# Fitting a minibinder to a hydrophobic site on an SRPBCC family protein

How do you cover a patch of phenylalanines and leucines that has arginines along its edge? That is the problem posed by this site on the target, an SRPBCC family protein. Nonpolar side chains need partners of matching shape, while charged ones need water or a polar partner. The starting binder has 66 residues and meets the site with two helices and a loop.

Target sequence: MPEIIVSQTINRPVFDVFPMFTQVEKLEQWQPDLQAAHQTDDRLRVGVMVTYVRNTRALGWQLDLNADIVDYVPNRLIGYKGIIGRFPTSGRIEFESSGSSTTVTEIINVRMGFLFGLFSPLVKRALTRRTQNALNNLKMMME

Starting binder sequence: SDEEAAYRQAIMNAGAEVLREFFGYDGPISIVYVDGDVIVTIDTDDEEVRSAAREIAERNKNEFNQ

In silico complex, binder last:
């Protein structure tokens, strides 16, 4: 089961960074390929469900994330459990404030099963690259 | 045997799905096992996708030849 861990330090206070992950309109500004997003409540908390619809890099192919928020601590932690495409997934986003800077760490686990498990290292590298690129985009946009 | 051929086909199908689900490739995919080799044929200039296809071929080949 691949586990992806990526982080980025953004030279903005956590009050500026955390909303970029919790507000749909802001997610659309920095997440590549995000076409639409929906939350069952505009205030994220445990029990809120989210759906993110993404065009893949190949000509509009869509990859849906459907997730429940299972941990939520404002300005510190977002935890979710859901499905990316057909694959059960869990993840967490941790925010560490250091004065005027914020370090964001994303941890993602994807359950692939036996047949797909042969390709776990390839999937891990692909997801790591995409998640890191997204965080790098956010850093560049906010700085 | 028929069981081995079915297993190989399932693994090759999973490889194709990895290209679609994690690399977003929407074009034609052919994966065949011939004479101990696995050949993945795709139609793209995207080097990330082409590199993934080569790795899928190698992983299939290693699995089928052991």
């Amino acid at each position: 089961m691949p586990e992806i861990i990526v982080s980025q330090t953004i030279n903005r206070p956590v009050f500026d960074v955390f909303p970029m992950f919790t507000q749909v309109e802001k997610l659309e500004q920095w997440q590549p390929d995000l076409q639409a997003a929906h939350q069952t409540d505009d205030r994220l908390r445990v029990g809120v469900m989210v759906t993110y619809v993404r065009n893949t890099r190949a000509l509009g192919w869509q990859l849906d994330l459907n997730a429940d928020i299972v941990d939520y601590v404002p300005n510190r932690l977002i935890g979710y459990k859901g499905i990316i495409g057909r694959f059960p997934t869990s993840g967490r986003i941790e925010f560490e404030s250091s004065g005027s800077s914020t370090t964001v760490t994303e941890i993602i686990n994807v359950r692939m099963g036996f047949l797909f498990g042969l390709f776990s290292p390839l999937v891990k590298r692909a997801l790591t690259r995409r998640t890191q690129n997204a965080l790098n985009n956010l850093k560049m946009m906010m700085e | 045997s028929d069981e081995e051929a079915a297993y190989r086909q399932a693994i090759m199908n999973a490889g194709a799905e990895v290209l679609r689900e994690f690399f977003g490739y929407d074009g034609p995919i052919s994966i065949v096992y011939v004479d101990g080799d696995v050949i993945v044929t795709i139609d793209t200039d995207d080097e990330e996708v082409r590199s993934a296809a080569r790795e899928i071929a190698e992983r299939n080949k290693n699995e089928f030849n052991q």

All structures and binding changes here are computed, and none has been checked by experiment. Mutations are always in the binder, and target residues are labelled as such.

## 1. E55Y and N60M

E55Y with N60M is predicted to be neutral relative to the starting design. On helix 2, Y55 still touches target L122 but cannot make the glutamate's salt bridge to target R125. M60 reaches target F119, which the asparagine only grazes. Added packing may offset the lost charge pair, and neither mutation is kept.

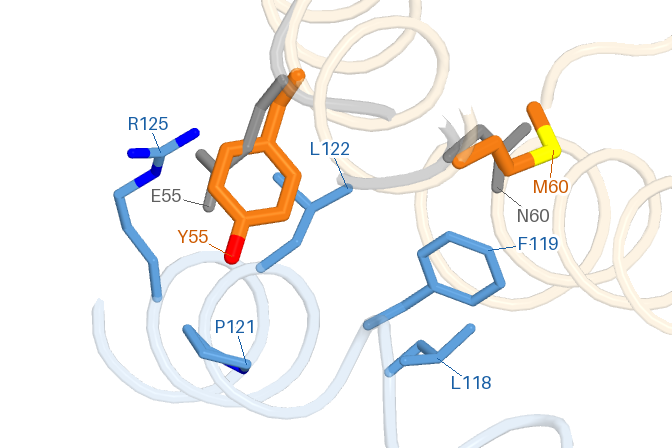
E55Y and N60M near target F119, L122 and R125, with old side chains in gray, new ones in orange and target residues in blue. Throughout, dashed lines are the polar contacts of just the one model drawn; the text counts only contacts that most of the models share.

## 2. R20L, G24M and E48K

Predicted affinity is far lower with R20L, G24M and E48K, and the binder cannot be placed reliably. Originally, R20 lies against target W61 and hydrogen bonds with it through backbone, while loop residue G24 sits nearby. E48 touches target R129, so a lysine there could add charge repulsion.

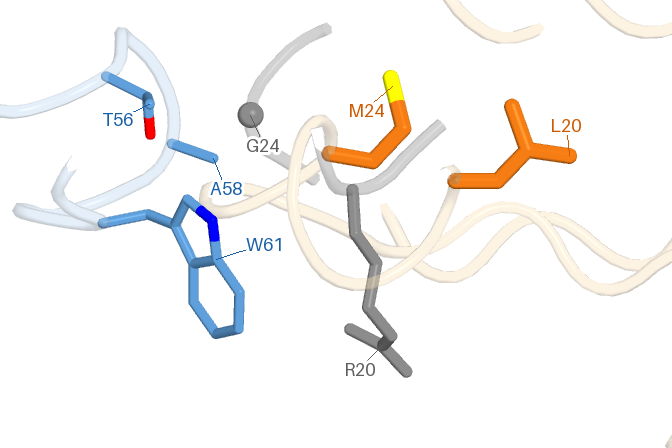
G24M and R20L, overlaid on the earlier pose, near target T56, A58 and W61.

## 3. G15L, F23D and I56P

G15L, F23D and I56P are expected to hurt badly. No trustworthy complex emerges, but chemistry offers suspects. Aspartate puts charge where F23 covers target L122 and A126, proline may disrupt helix 2 where I56 meets target F119 and L122, and leucine needs much more room than G15.

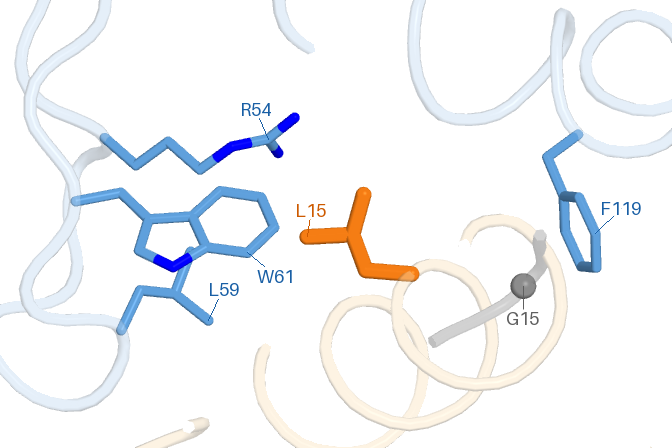
G15L with target R54, L59, W61 and F119.

## 4. D46E and E63A

The pair D46E and E63A is predicted to be tolerated, with no gain. Loop position 46 has no lasting target contact either way. Alanine gives up most of E63's contact with target L118, while binder I11 shifts from target L115 to L118, perhaps compensating. The starting design remains the best design so far.

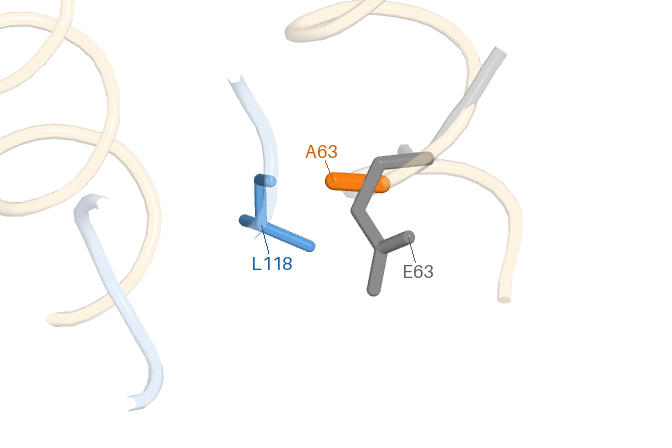
E63A beside target L118.

## 5. R20D and R59Y

The design carrying R20D and R59Y is predicted to bind worse. The short aspartate loses R20's hold on target W61. On helix 2, R59 lies along target L118, F119 and P121 and hydrogen bonds to the L118 backbone, whereas tyrosine keeps only the F119 contact. Either loss could account for the decline.

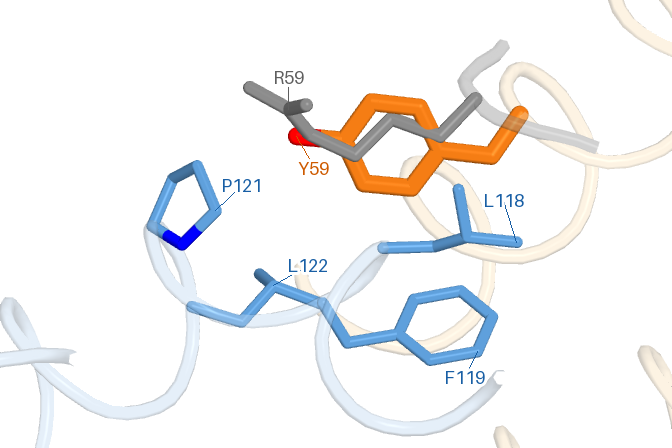
R59Y among target L118, F119, P121 and L122.

## 6. A14I, E55M and I56R

Together, A14I, E55M and I56R are predicted to be severely damaging, and the binding geometry becomes uncertain. Arginine brings charge to I56's place against target F119 and L122, and methionine cannot form a salt bridge with target R125. Isoleucine may also crowd the spot where A14 meets target L115 and F116.

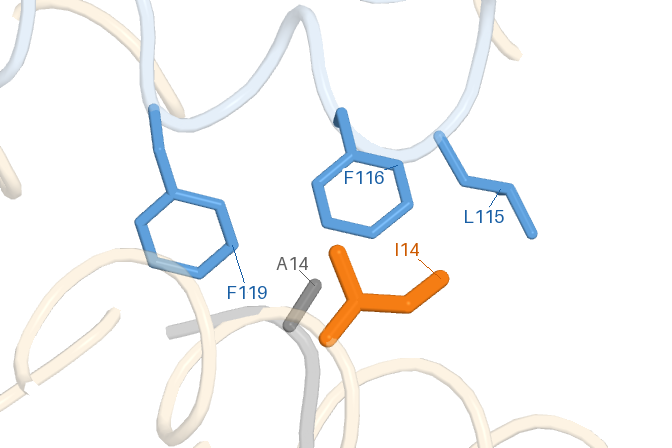
A14I facing target L115, F116 and F119.

## 7. F22W, D26W and A52M

F22W, D26W and A52M give much lower predicted affinity, with no dependable model of the complex. All enlarge residues already at the interface: F22 against target F87, V123 and L127, D26 against target W61, and A52 against target L122. Overfilling is a plausible explanation.

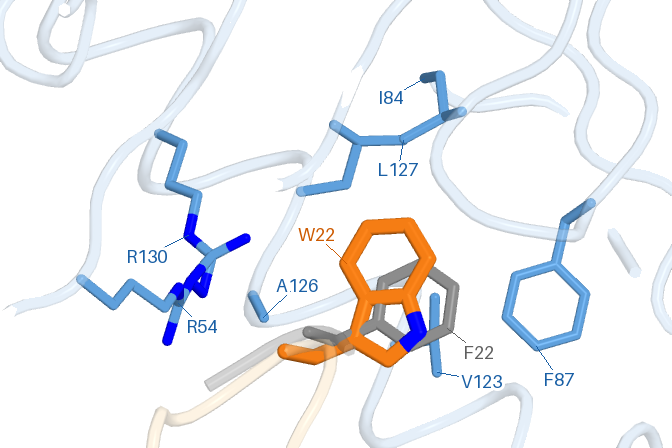
F22W with target I84, F87, V123 and L127.

## 8. F22Y and R59Q

Combining F22Y with R59Q is predicted to be strongly deleterious. Y22 still contacts target F87, V123 and L127, but the backbone hydrogen bond with target R130 disappears, and a hydroxyl may be costly in such nonpolar surroundings. Q59 touches target L118 while losing the hydrogen bond to it and the packing against target F119 and P121. The two effects cannot be separated.

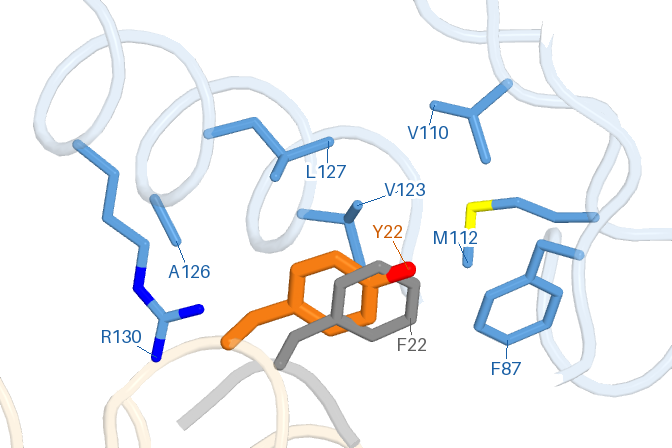
F22Y with target F87, V123, L127 and R130.

## 9. G24A and A52L

With G24A and A52L, the design is predicted to bind far worse, and its position on the target is unresolved. G24 only skims the target, so its contacts explain little, though the loop may need glycine's backbone freedom. Leucine may be too large where A52 meets target L122.

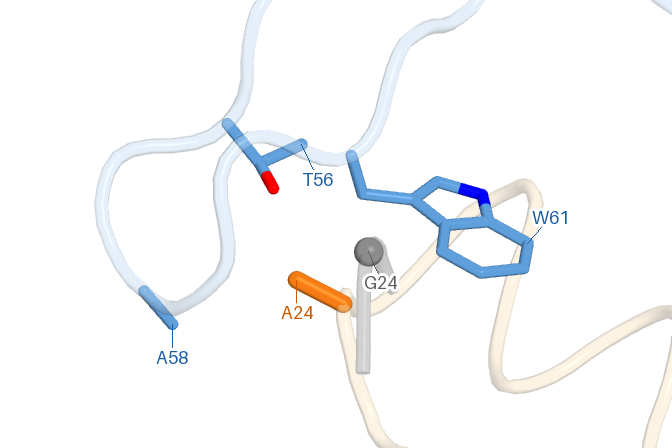
G24A near target T56, A58 and W61.

## 10. A14K and F23I

A14K and F23I, both on helix 1, are expected to hurt considerably. Without a reliable bound structure, only the old contacts offer clues. Lysine would bring bulk and charge against target L115 and F116, and branched isoleucine may not cover target L122 and A126 as the flat ring does.

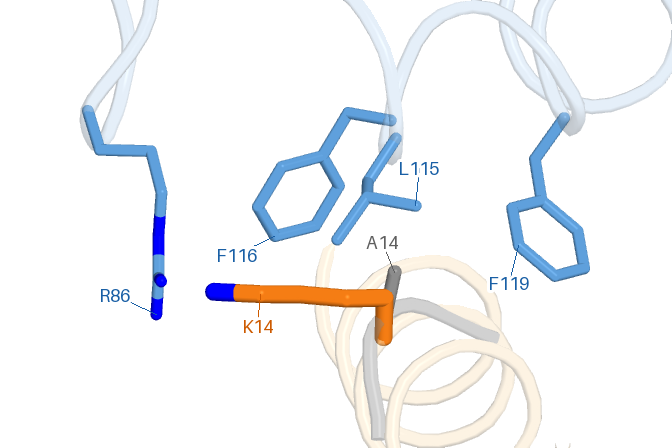
A14K near target R86, L115, F116 and F119.

## 11. Y7F, E17K and F22S

Predicted affinity drops sharply for Y7F, E17K and F22S, and no binding mode is well supported. Serine removes the ring that sits among target F87, V123 and L127, while K17 could repel target R86. Y7F, which deletes a hydroxyl from the residue touching target F114, is chemically the mildest change.

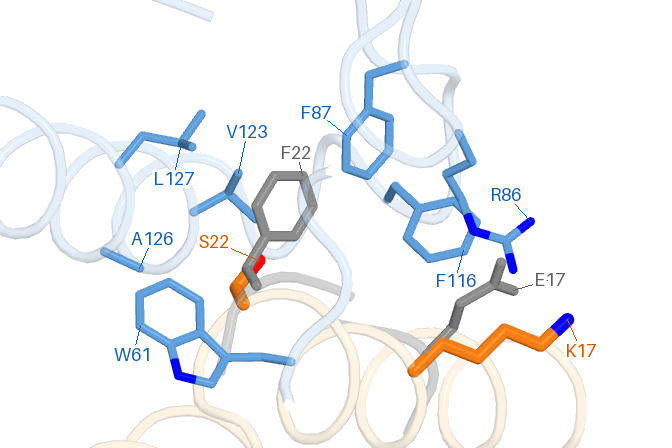
F22S and E17K with target R86, F87, V123 and L127.

## 12. V18T, D26F and E48K

The set V18T, D26F and E48K is predicted to be very damaging, leaving the binder's placement in doubt. Threonine resembles valine in shape but would present a hydroxyl to target F116, F119 and V123. D26F alters the loop beside target W61, and E48K again puts positive charge near target R129. The starting design is still the best design so far.

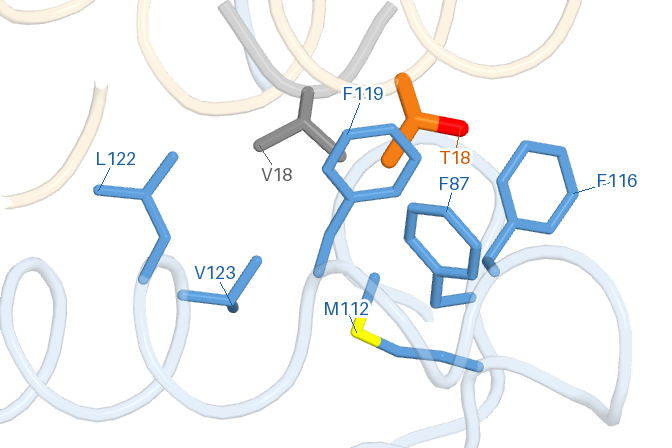
V18T among target F116, F119, L122 and V123.

## 13. I56L and R59L

I56L and R59L are predicted to be beneficial. L59 gives up arginine's hydrogen bond to the target L118 backbone and settles against target F119 and L122, and the change removes a positive charge near target R125. L56 keeps target L122 but leaves F119, which binder I11 now reaches. Binder E48 also gains a backbone hydrogen bond with target R125.

Less repulsion and a better nonpolar fit probably outweigh the losses, which include binder V18's contact with target V123. Both mutations carry forward as the best design so far.

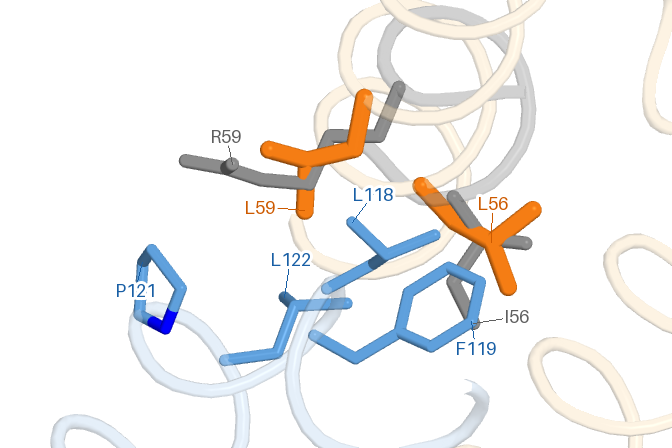
R59L and I56L with target L118, F119, P121 and L122.

## 14. E21L and F23L

Adding E21L and F23L to design 13 leaves predicted affinity about the same. L21 engages target L63 and F87, where glutamate makes little contact. L23 keeps target A126 but loses L122, and the hydrogen bonds from binder E48 and S51 to target R125 vanish. Gains and losses appear to cancel, and the pair is not retained.

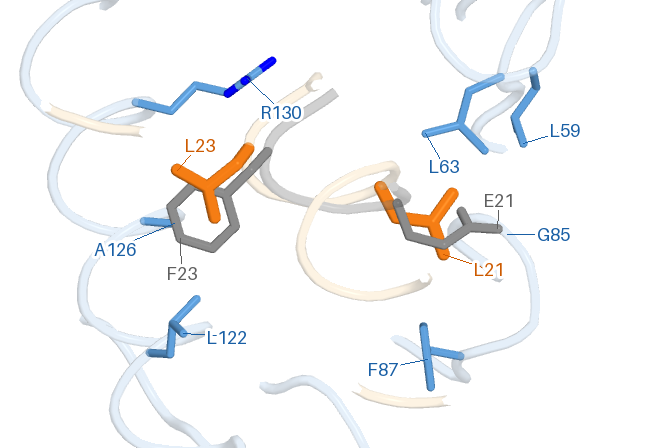
F23L and E21L near target L63, F87, L122 and A126.

## 15. G15V, F22E and D26M

G15V, F22E and D26M are predicted to be highly deleterious, and no convincing complex results. Glutamate would place a charge in F22's nonpolar pocket among target F87, V123 and L127. Valine adds branching to helix 1 near target F119, while D26 has only a glancing contact with target L59 to lose.

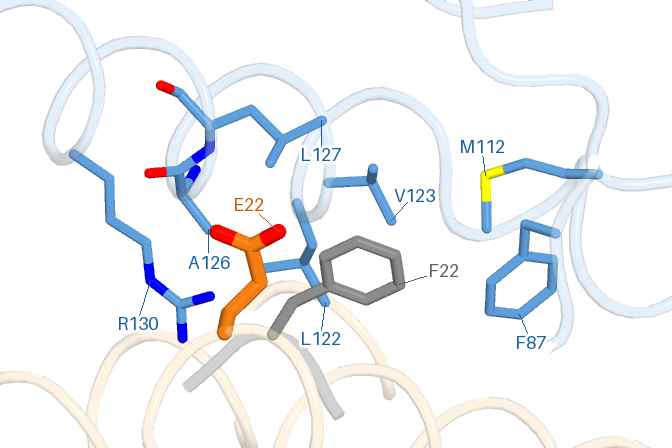
F22E, superimposed on the earlier pose, with target F87, M112, V123 and L127.

## 16. A14I and S51Q

A14I with S51Q is predicted to bind worse than design 13. I14 touches the same target residues as alanine (L115, F116 and F119), so its bulk finds no new partner. On helix 2, Q51 loses serine's hydrogen bond to target R125, and binder E48 loses its own. Weaker polar anchoring may be responsible, although crowding at position 14 remains possible.

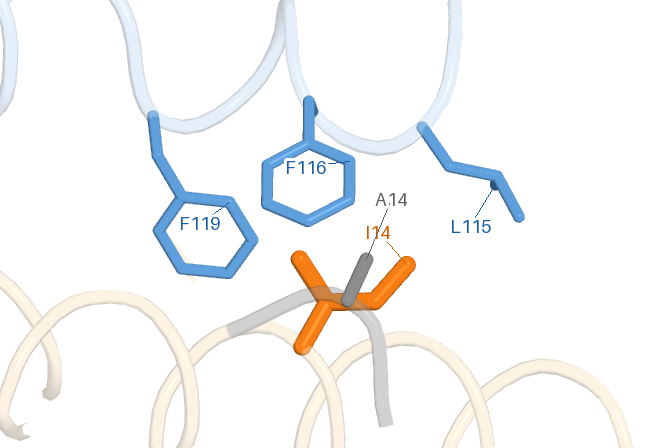
A14I against target L115, F116 and F119.

## 17. E21Y, A52Y and L59F

Introducing E21Y, A52Y and L59F is expected to hurt greatly. Both tyrosines gain packing, Y21 with target G85, R86 and F87, and Y52 with target L59. However, binder F59 retains target L122 while losing F119, and binder E48 and S51 no longer hydrogen bond to target R125. The larger rings may make their new contacts at the expense of the overall fit.

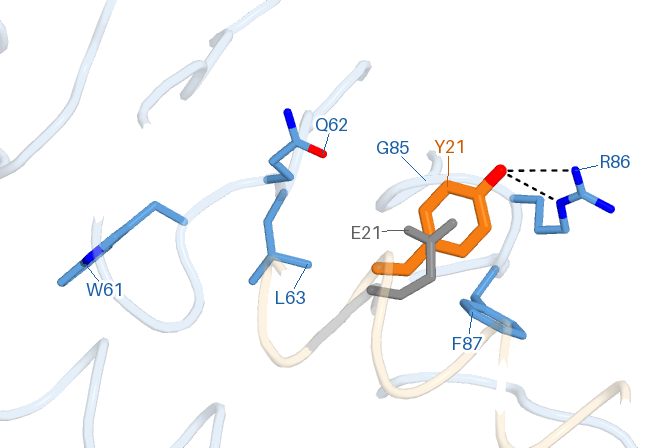
E21Y beside target G85, R86 and F87.

## 18. I11V, E21T and F23Y

I11V, E21T and F23Y are predicted to be advantageous over design 13. Y23 preserves the ring's packing against target L122 and A126 and adds hydrogen bonds to their backbone. T21 replaces a loosely engaged glutamate and rests on target I84 and F87, while V11 keeps isoleucine's contacts with target L115, L118 and F119. Nearby, binder F22 gains target I84 and binder E17 gains target R86.

Helix 1 seems to seat better against the target's strand, though no single mutation can take the credit. All three join the best design so far.

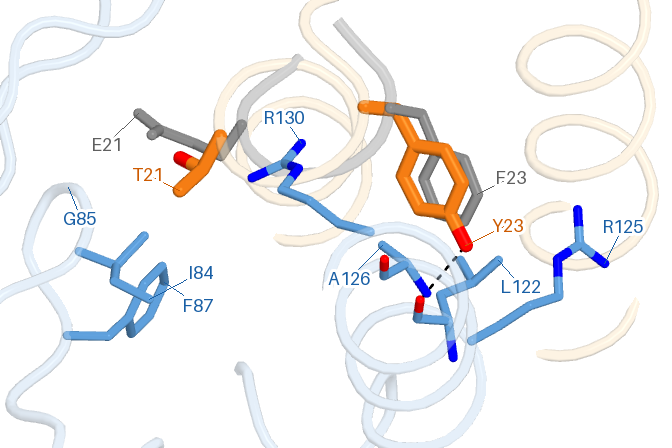
F23Y and E21T with target I84, F87, L122 and A126.

## 19. F22I, Y23W and G27R

Predicted affinity is far lower than design 18's after F22I, Y23W and G27R. I22 keeps target V123 and the backbone hydrogen bond with target R130, but loses target I84, F87, M112 and L127. W23 packs as tyrosine does, without its hydrogen bonds. A new loop contact between R27 and target L59 apparently cannot make up for this.

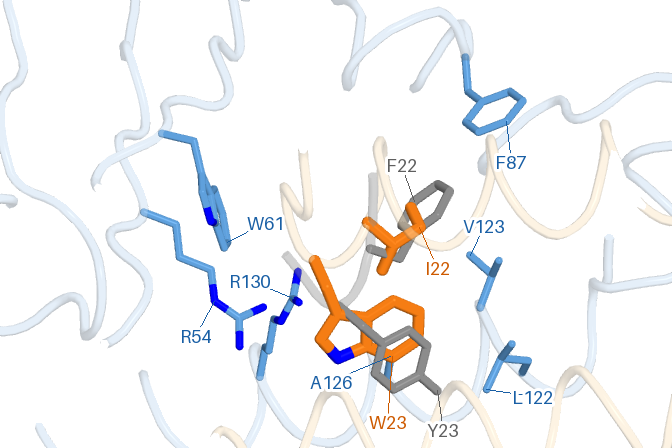
F22I and Y23W near target F87, L122, V123 and A126.

## The best design and what this target wants

Design 18 is best overall. It carries I11V, E21T, F23Y, I56L and R59L and is predicted to bind far better than the start, with a confidently modelled interface.

Final binder sequence: SDEEAAYRQAVMNAGAEVLRTFYGYDGPISIVYVDGDVIVTIDTDDEEVRSAARELAELNKNEFNQ

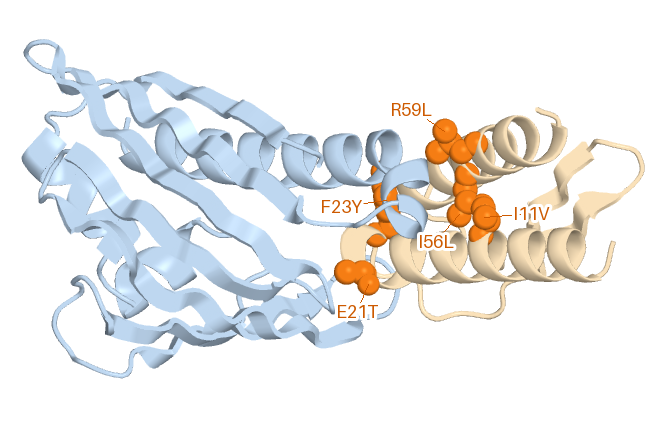
The final complex, with the target pale blue, the binder pale orange and side chains that differ from the start as orange spheres.

The predictions favor a closely fitted nonpolar center. On helix 1, that means phenylalanine at 22 among target I84, F87, M112, V123 and L127, flanked by a compact threonine at 21 and a tyrosine at 23 that both packs and hydrogen bonds. Small aliphatic residues at 11, 14 and 18, with leucines at 56 and 59, cover the target's hydrophobic stretch from L115 to L122.

At the rim, the models favor partners for arginine. Binder E17, E48 and E55 form salt bridges with target R86, R129 and R125, respectively, and binder S51 hydrogen bonds to target R125.

Because mutations come in groups, the cautions are inferences. The predictions argue against replacing binder F22, enlarging A14, G15, G24 or A52, putting charge at 14, 23 or 56, placing an aromatic ring at 59, and facing the target's arginines with lysines.